How does a binder grip a site where oily side chains lie among charged groups and exposed backbone? It must cover the greasy surface while offering partners to the polar atoms it takes out of water. Here the target is a peptidyl-prolyl cis-trans isomerase from Actinomycetes, and the binder is a nanobody. Every structure and binding effect described is computed, not measured.

Target sequence: MENITVTGDFGRKPSLTFENTPSEELLVEVLNEGDGQVVEAGDTIHCHYLGQIFNGGVFDNSYDRGQALSFQIGVGMVIRGWDDGLVGQRVGSRVLLSIPPEYGYGARGVPQAGIGGTDTLVFVTDILGVA

Starting nanobody: QVQLVESGGALVQPGGSLRLSCAASGFTVSSYLMRWYRQAPGKEREWVATINGGNGNIAYEDSVKGRFTISRDDARNTVYLQMNSLKPEDTAVYYCAKADSLVFLGDGYLSWGQGTQVTVSS

A model of the two together, with the target as the first chain:
Amino acid sequence: MENITVTGDFGRKPSLTFENTPSEELLVEVLNEGDGQVVEAGDTIHCHYLGQIFNGGVFDNSYDRGQALSFQIGVGMVIRGWDDGLVGQRVGSRVLLSIPPEYGYGARGVPQAGIGGTDTLVFVTDILGVA
Amino acid sequence: QVQLVESGGALVQPGGSLRLSCAASGFTVSSYLMRWYRQAPGKEREWVATINGGNGNIAYEDSVKGRFTISRDDARNTVYLQMNSLKPEDTAVYYCAKADSLVFLGDGYLSWGQGTQVTVSS
């Protein structure tokens, strides 16, 4: 993605820098493709991630907690941008997601986290495994 | 194992104050979004206040704003809810909750404590 630069290695907390304005579309880019099992809808996967508002602050990340997130992908447990963007990826991949509000929290946002209804969310997600 | 233990609930008169505590184990409160909820008899559990450890954001439900203050003590791994100017409408079981990740939709993926009873009556 031309307007998003990601630095850092798979498994370690990335840094993001932004240019211009975000896309209005859901964008998915594999920054580093893993060689593991393909993620299927319904799988329980283990991920490290960092979530940041485009041109804004980091609102969540698992790297600083030292504990990966485990959950069932592709079944509506998480925001749509994750379900749509992570199903079909390989274990060991670092995936960059640019998530417009429609694929995130919608027009309500998450005021408790400083996320507005027009913010585009950017995630870097490291797929560590399938349980 | 994640555990959340609330304490400090009591019977108090209208206009009084209480401080609730949420002692956490199995994780670091400063790394997560920590929330207080309450449930009055026969009502759905409702959000009260949030403190986000990562970016420092604090938010309150409108009816408690200006009366309640959420805070934390990182050395004790404990979250607090200072409740002032208490009203009979504040009577509820108060729950502490840990949000595992903001990517989860809804409240079904929160880790909950057992709750502490607050009763405000004459």

Numbering runs sequentially along each chain, without an antibody scheme. Each trial alters the incumbent, the best nanobody so far.

Trial 1: What does Gly54Asn + Leu105Arg do, in CDR2 and CDR3?

Prediction: Computed binding goes up, and the pair is kept. Unlike glycine, Asn54 reaches target Phe59 and Asp60 and hydrogen-bonds to Asn61. Arg105 retains leucine's backbone bond with target Met77, trading contact with Ile79 for a bond to the Val78 backbone. Either substitution could be responsible.

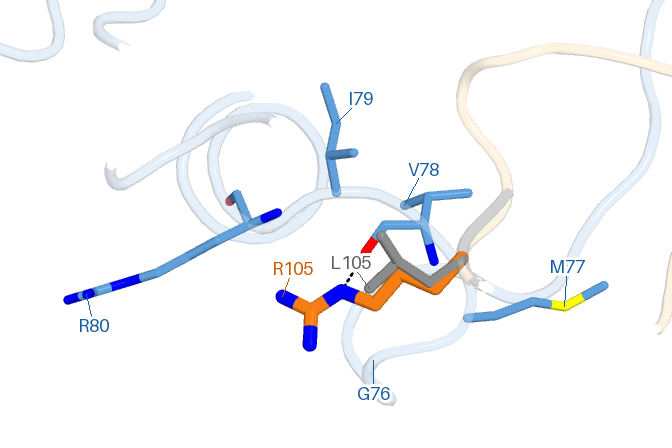
Leu105Arg beside target Met77, Val78 and Ile79, with the old side chain gray, the new orange and the target blue. In every panel, a dashed line is a polar contact in that particular model; the discussion ignores those that don't recur across predictions.

Trial 2: How does Ser31Leu + Asp107Glu fare, in CDR1 and CDR3?

Prediction: It strengthens computed binding and is carried forward. Serine touches only target Arg65; the larger leucine also meets Asp64, and its backbone bonds to Arg65. Neither acid at binder position 107 makes steady contact, though Glu107 may still contribute.

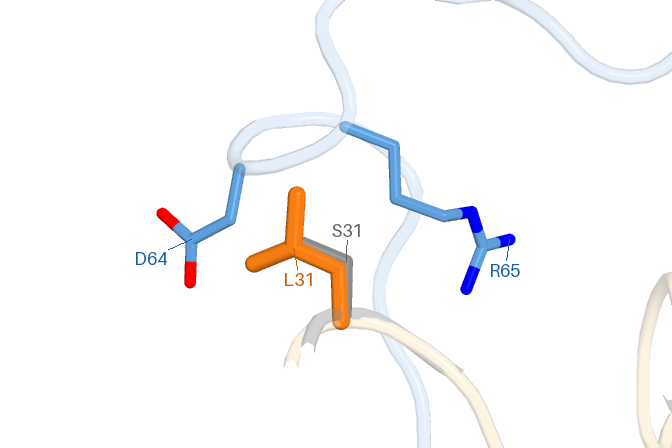
Ser31Leu beside target Asp64 and Arg65.

Trial 3: What follows when Leu33Asp puts a charge in CDR1?

Prediction: Computed binding is about level, so the incumbent stays. Leucine rests against target Ala113, whereas aspartate only grazes it and Gln112. Target Gln112 gains a backbone bond from binder Thr50 but loses binder Ala59, so the changes may cancel.

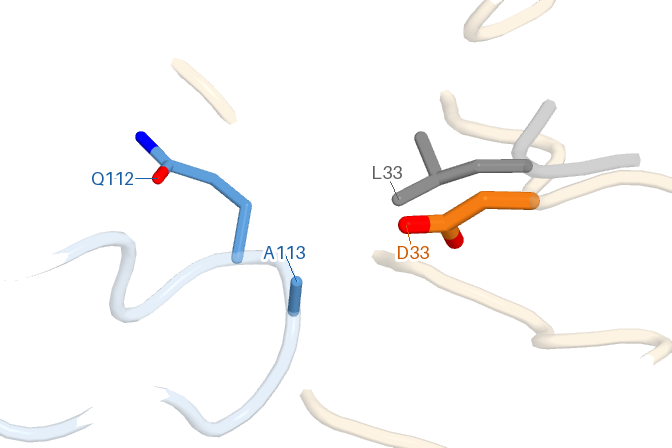
Leu33Asp beside target Gln112 and Ala113.

Trial 4: What about Tyr32Phe + Leu102Phe, in CDR1 and CDR3?

Prediction: Computed binding goes down sharply. Phe32 still touches target Arg65, but binder Leu31 loses its bond there. Phe102 keeps leucine's backbone bonds and adds packing against target Phe59, Asp60, Val110 and Ala113. More contact need not mean a better fit.

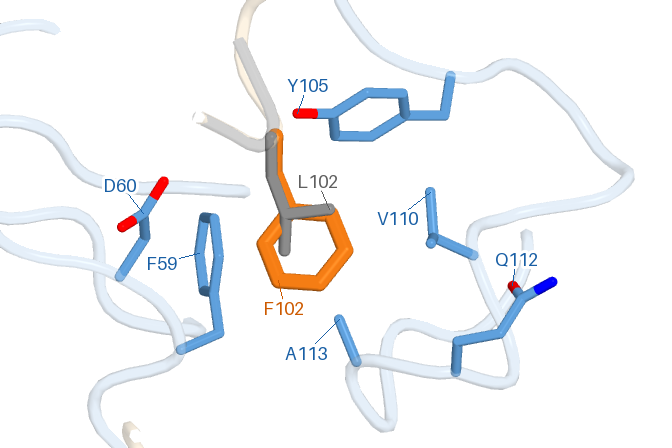
Leu102Phe among target Phe59, Asp60, Val110 and Ala113.

Trial 5: What comes of Asn57Phe + Phe104Tyr, in CDR2 and CDR3?

Prediction: The pair is predicted to strengthen binding and joins the incumbent. Phe57 lies against target Gln112, Ala113 and Gly114, a stretch asparagine scarcely reaches. Tyr104 preserves the ring's contacts with target Leu69, Phe71, Met77 and Val78, while its hydroxyl bonds to the Ser70 backbone. Both may help.

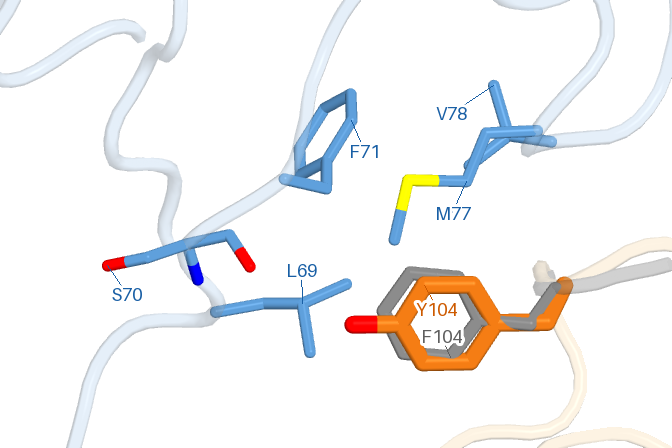
Phe104Tyr among target Leu69, Ser70, Phe71, Met77 and Val78.

Trial 6: What does Leu33Asp do on this incumbent?

Prediction: Computed binding now goes up, and Asp33 is kept. Contact with target Ala113 again fades, but binder Leu102 settles against Ala113 and Asp60, suggesting an indirect benefit. A substitution's value can depend on the surrounding sequence.

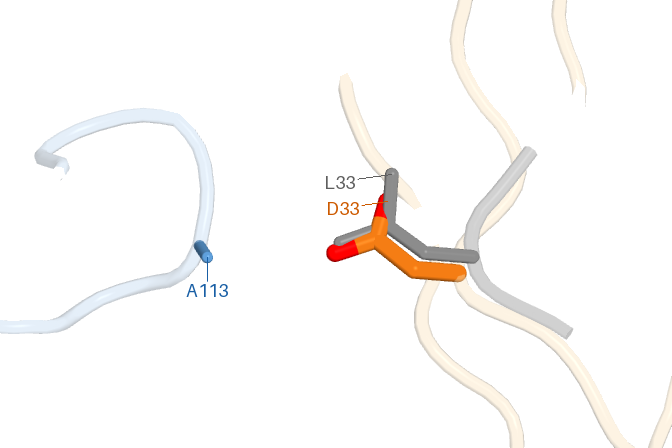
Leu33Asp beside target Ala113.

Trial 7: What if Arg105Ile removes a CDR3 charge?

Prediction: Computed binding hardly moves, and arginine stays. Isoleucine keeps the backbone bond with target Met77, loses arginine's bonds to the Gly76 and Val78 backbones, and touches Ile79. Hydrophobic packing may offset the lost polar contacts.

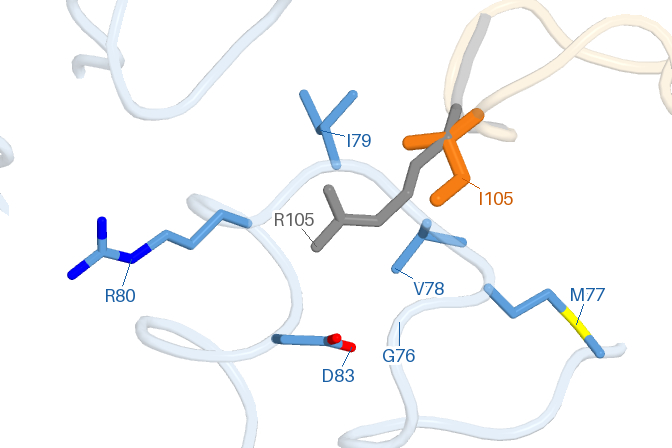
Arg105Ile beside target Gly76, Met77, Val78 and Ile79.

Trial 8: How does Asn54Trp fare in CDR2?

Prediction: It is predicted to weaken binding greatly. Tryptophan spreads across target Val58 through Asn61 but loses asparagine's hydrogen bond to Asn61. Binder Asn52 also loses its bond to the target Phe59 backbone, suggesting that bulk disrupts this polar network.

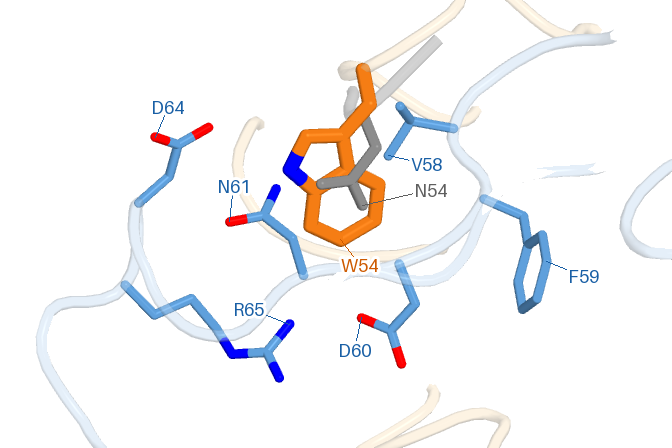
Asn54Trp beside target Val58, Phe59, Asp60 and Asn61.

Trial 9: What does Asn54Phe + Phe57Tyr do in the same loop?

Prediction: Computed binding goes down steeply. Phe54 keeps contact with target Phe59 and Asp60 but lacks the Asn61 bond. Tyr57 exchanges contact with target Gln112 for a bond to the Pro111 backbone. The tryptophan result makes position 54 the likelier cause.

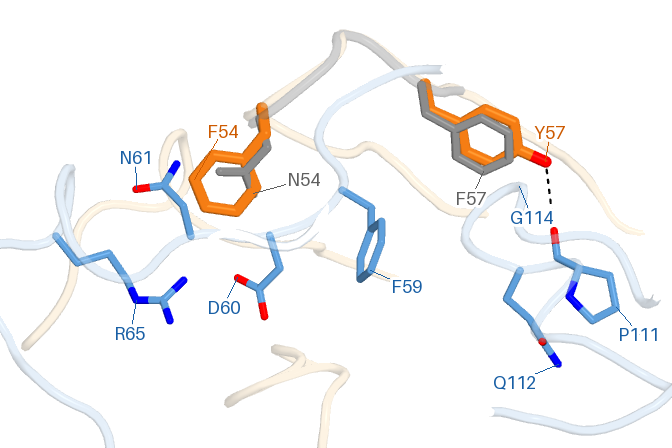
Asn54Phe + Phe57Tyr with target Phe59, Asp60, Asn61, Pro111 and Gln112.

Trial 10: What about Tyr32Asn + Leu102Arg, in CDR1 and CDR3?

Prediction: Computed binding is essentially unchanged, and neither is kept. The shorter Asn32 nearly lets go of target Arg65. Arg102 gives up leucine's contact with target Ala113 but extends to Val110 and Ile115. A loss and a gain could be masking each other.

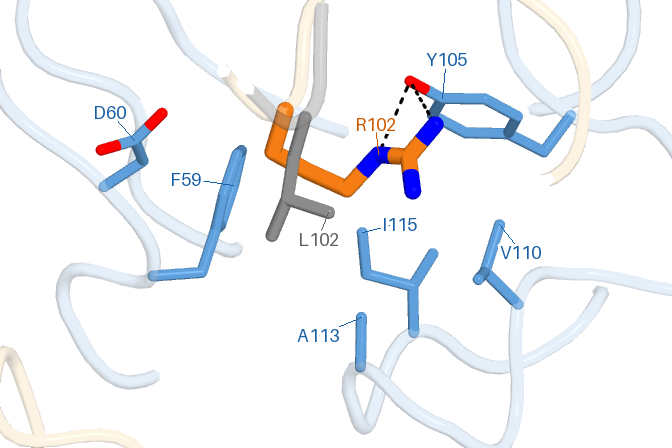
Leu102Arg among target Phe59, Tyr105, Val110 and Ile115.

Trial 11: What follows from Tyr109Arg in CDR3?

Prediction: Computed binding goes up, giving a new incumbent. Neither side chain steadily touches the target, so direct contacts do not explain it. Elsewhere, binder Arg35 meets target Gln112, binder Arg105 meets target Ile79, and the binder's Tyr104 backbone bonds to target Tyr105.

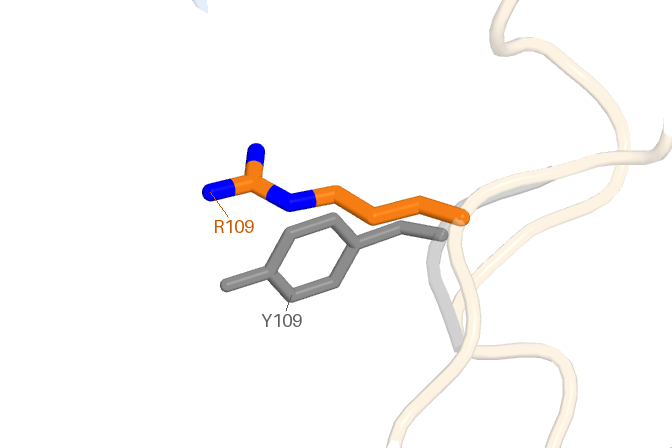
Tyr109Arg, with no target residue close enough to draw.

Trial 12: What if Thr50Gln lengthens a CDR2 side chain?

Prediction: It is predicted to weaken binding. Glutamine still touches target Gln112 but loses threonine's bond to its backbone, while binder Arg35 and Asn55 release target Gln112 and Val58, respectively. The longer side chain may unsettle its neighbours.

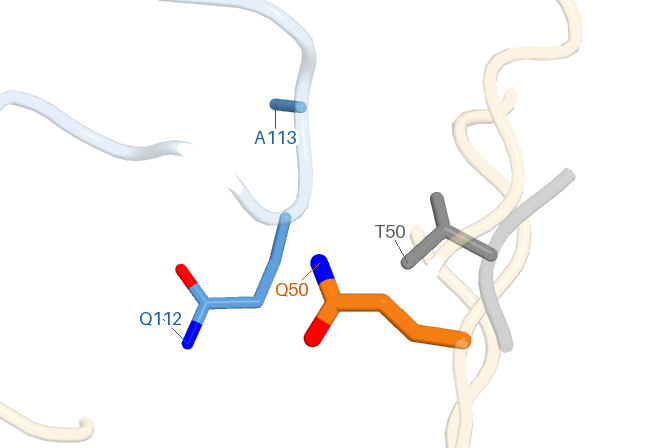
Thr50Gln beside target Gln112 and Ala113.

Trial 13: How does Val103Ile + Tyr104Gly fare in CDR3?

Prediction: Computed binding goes down. Ile103 keeps valine's contacts with target Tyr49, Trp82 and Phe123 and adds Leu69, Phe71 and Val78. Gly104, however, gives up all of tyrosine's packing, which isoleucine apparently cannot replace.

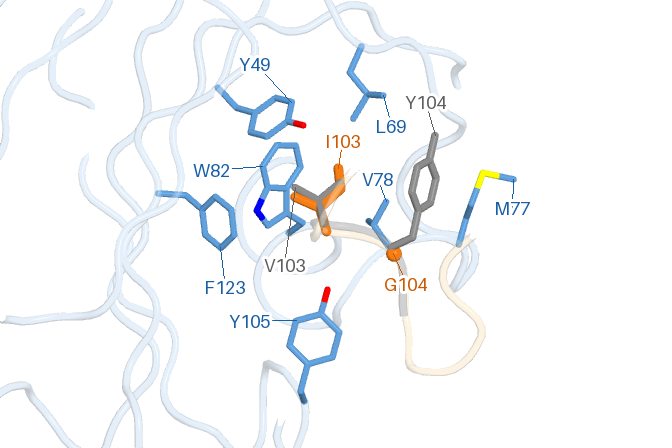
Val103Ile + Tyr104Gly among target Tyr49, Leu69, Val78, Trp82 and Phe123.

Trial 14: What comes of Asn54Tyr + Leu102Asn, in CDR2 and CDR3?

Prediction: The pair is predicted to weaken binding severely. Tyr54 bonds to the backbone of target Asn61 instead of its side chain and leaves Phe59. Asn102 gains a bond to the target Phe59 backbone but loses Ala113. Either the ring's bulk or the loss of a greasy side chain could be costly.

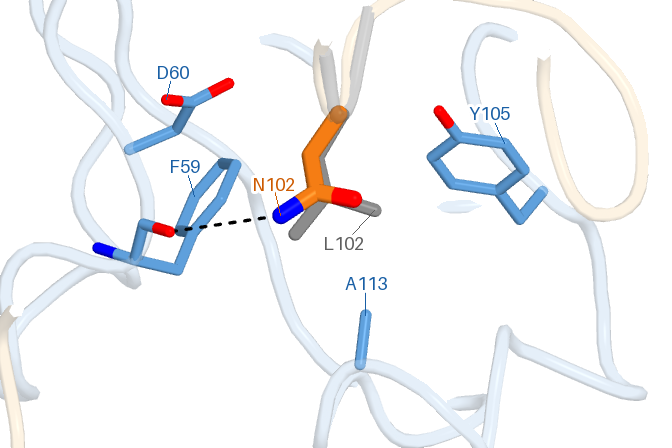
Leu102Asn among target Phe59, Asp60, Tyr105 and Ala113.

Trial 15: What does Asp100Tyr + Tyr104Phe do in CDR3?

Prediction: Computed binding goes down. Tyr100 leans on target Arg65, which aspartate only brushes, and Phe104 keeps tyrosine's contacts. Binder Thr50 and Leu102 lose packing against target Gln112 and Asp60, respectively, but the cause is unclear.

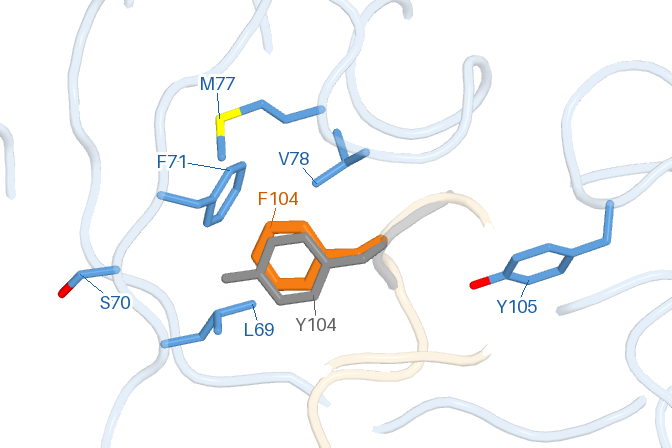
Tyr104Phe among target Leu69, Phe71, Met77 and Val78.

Trial 16: What about Asn52Leu + Tyr104Ser, in CDR2 and CDR3?

Prediction: Computed binding goes far down. Leu52 replaces a bond to the target Phe59 backbone with packing against Phe59 and Ala113. Ser104 leaves target Leu69 and Phe71 and only skims Met77 and Val78. Both losses plausibly matter.

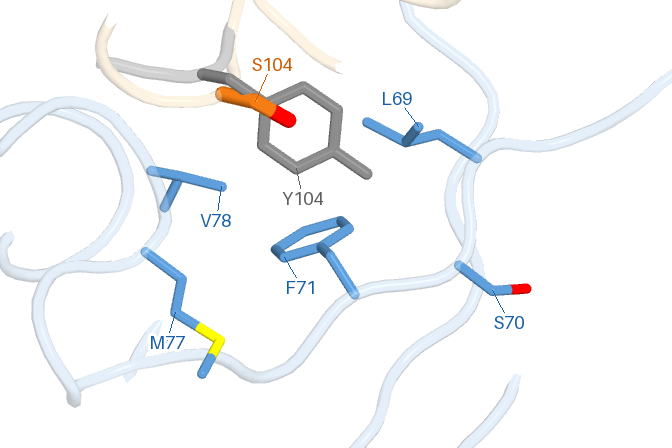
Tyr104Ser with target Leu69, Phe71, Met77 and Val78.

Trial 17: How does Thr50Gln + Leu102Phe fare, in CDR2 and CDR3?

Prediction: Together they are predicted to weaken binding greatly. Gln50 keeps the bond to the target Gln112 backbone this time. Phe102 adds target Val110, but binder Tyr104 loses its backbone bond to target Tyr105. Since Thr50Gln alone costs less, the rigid ring probably adds to the penalty.

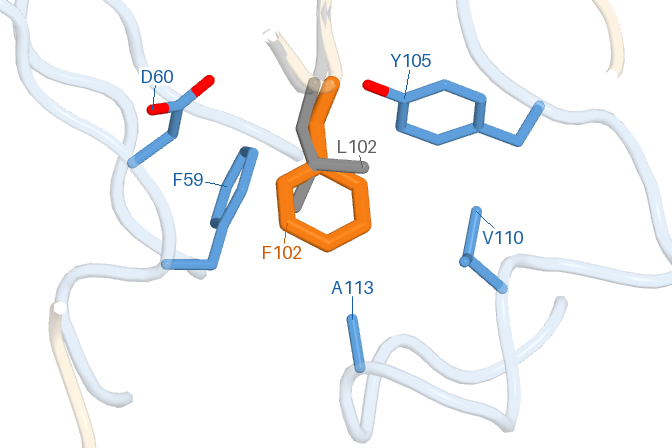
Leu102Phe among target Phe59, Tyr105, Val110 and Ala113.

Trial 18: What does Leu102Met do in CDR3?

Prediction: Computed binding holds about steady, so leucine remains. Methionine preserves leucine's contacts and adds packing against target Tyr105 and Val110. Its flexible chain seems to fit without offering an advantage.

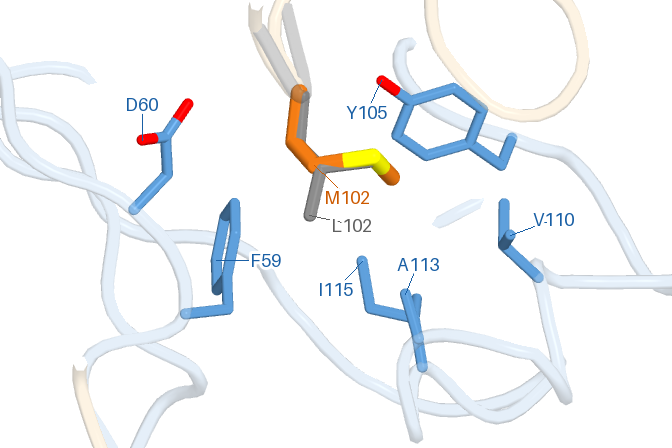
Leu102Met among target Phe59, Tyr105, Val110 and Ala113.

The best design comes from trial 11, with predicted binding far stronger than at the start. It carries Ser31Leu + Leu33Asp + Gly54Asn + Asn57Phe + Phe104Tyr + Leu105Arg + Asp107Glu + Tyr109Arg.

Final nanobody: QVQLVESGGALVQPGGSLRLSCAASGFTVSLYDMRWYRQAPGKEREWVATINGNNGFIAYEDSVKGRFTISRDDARNTVYLQMNSLKPEDTAVYYCAKADSLVYRGEGRLSWGQGTQVTVSS

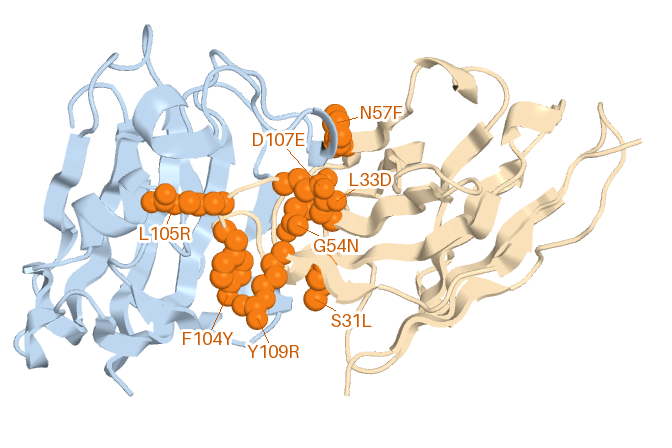
The final complex, with the target pale blue, the binder pale orange and the substituted side chains as orange spheres.

The predictions favor a CDR3 that combines hydrophobic packing with backbone hydrogen bonds. Binder Ser101 bonds to target Tyr49 and Asp60, Val103 sits among the target's aromatics, and a ring at 104, preferably tyrosine, covers target Leu69, Phe71, Met77 and Val78. Binder position 102 suits leucine or methionine, while 105 accepts arginine or isoleucine, either pairing through its backbone with target Met77.

Around this core, they favor compact polar residues in CDR2: Thr50, Asn52 and Asn54 bond to target Gln112, Phe59 and Asn61, respectively. Binder Leu31 and Phe57 add packing, though neither is tested alone, and Asp33 and Arg109 appear to help indirectly. The predictions argue against aromatic rings at binder position 54, glutamine at 50 and, on the evidence of paired substitutions, phenylalanine at 102 or a small residue at 104.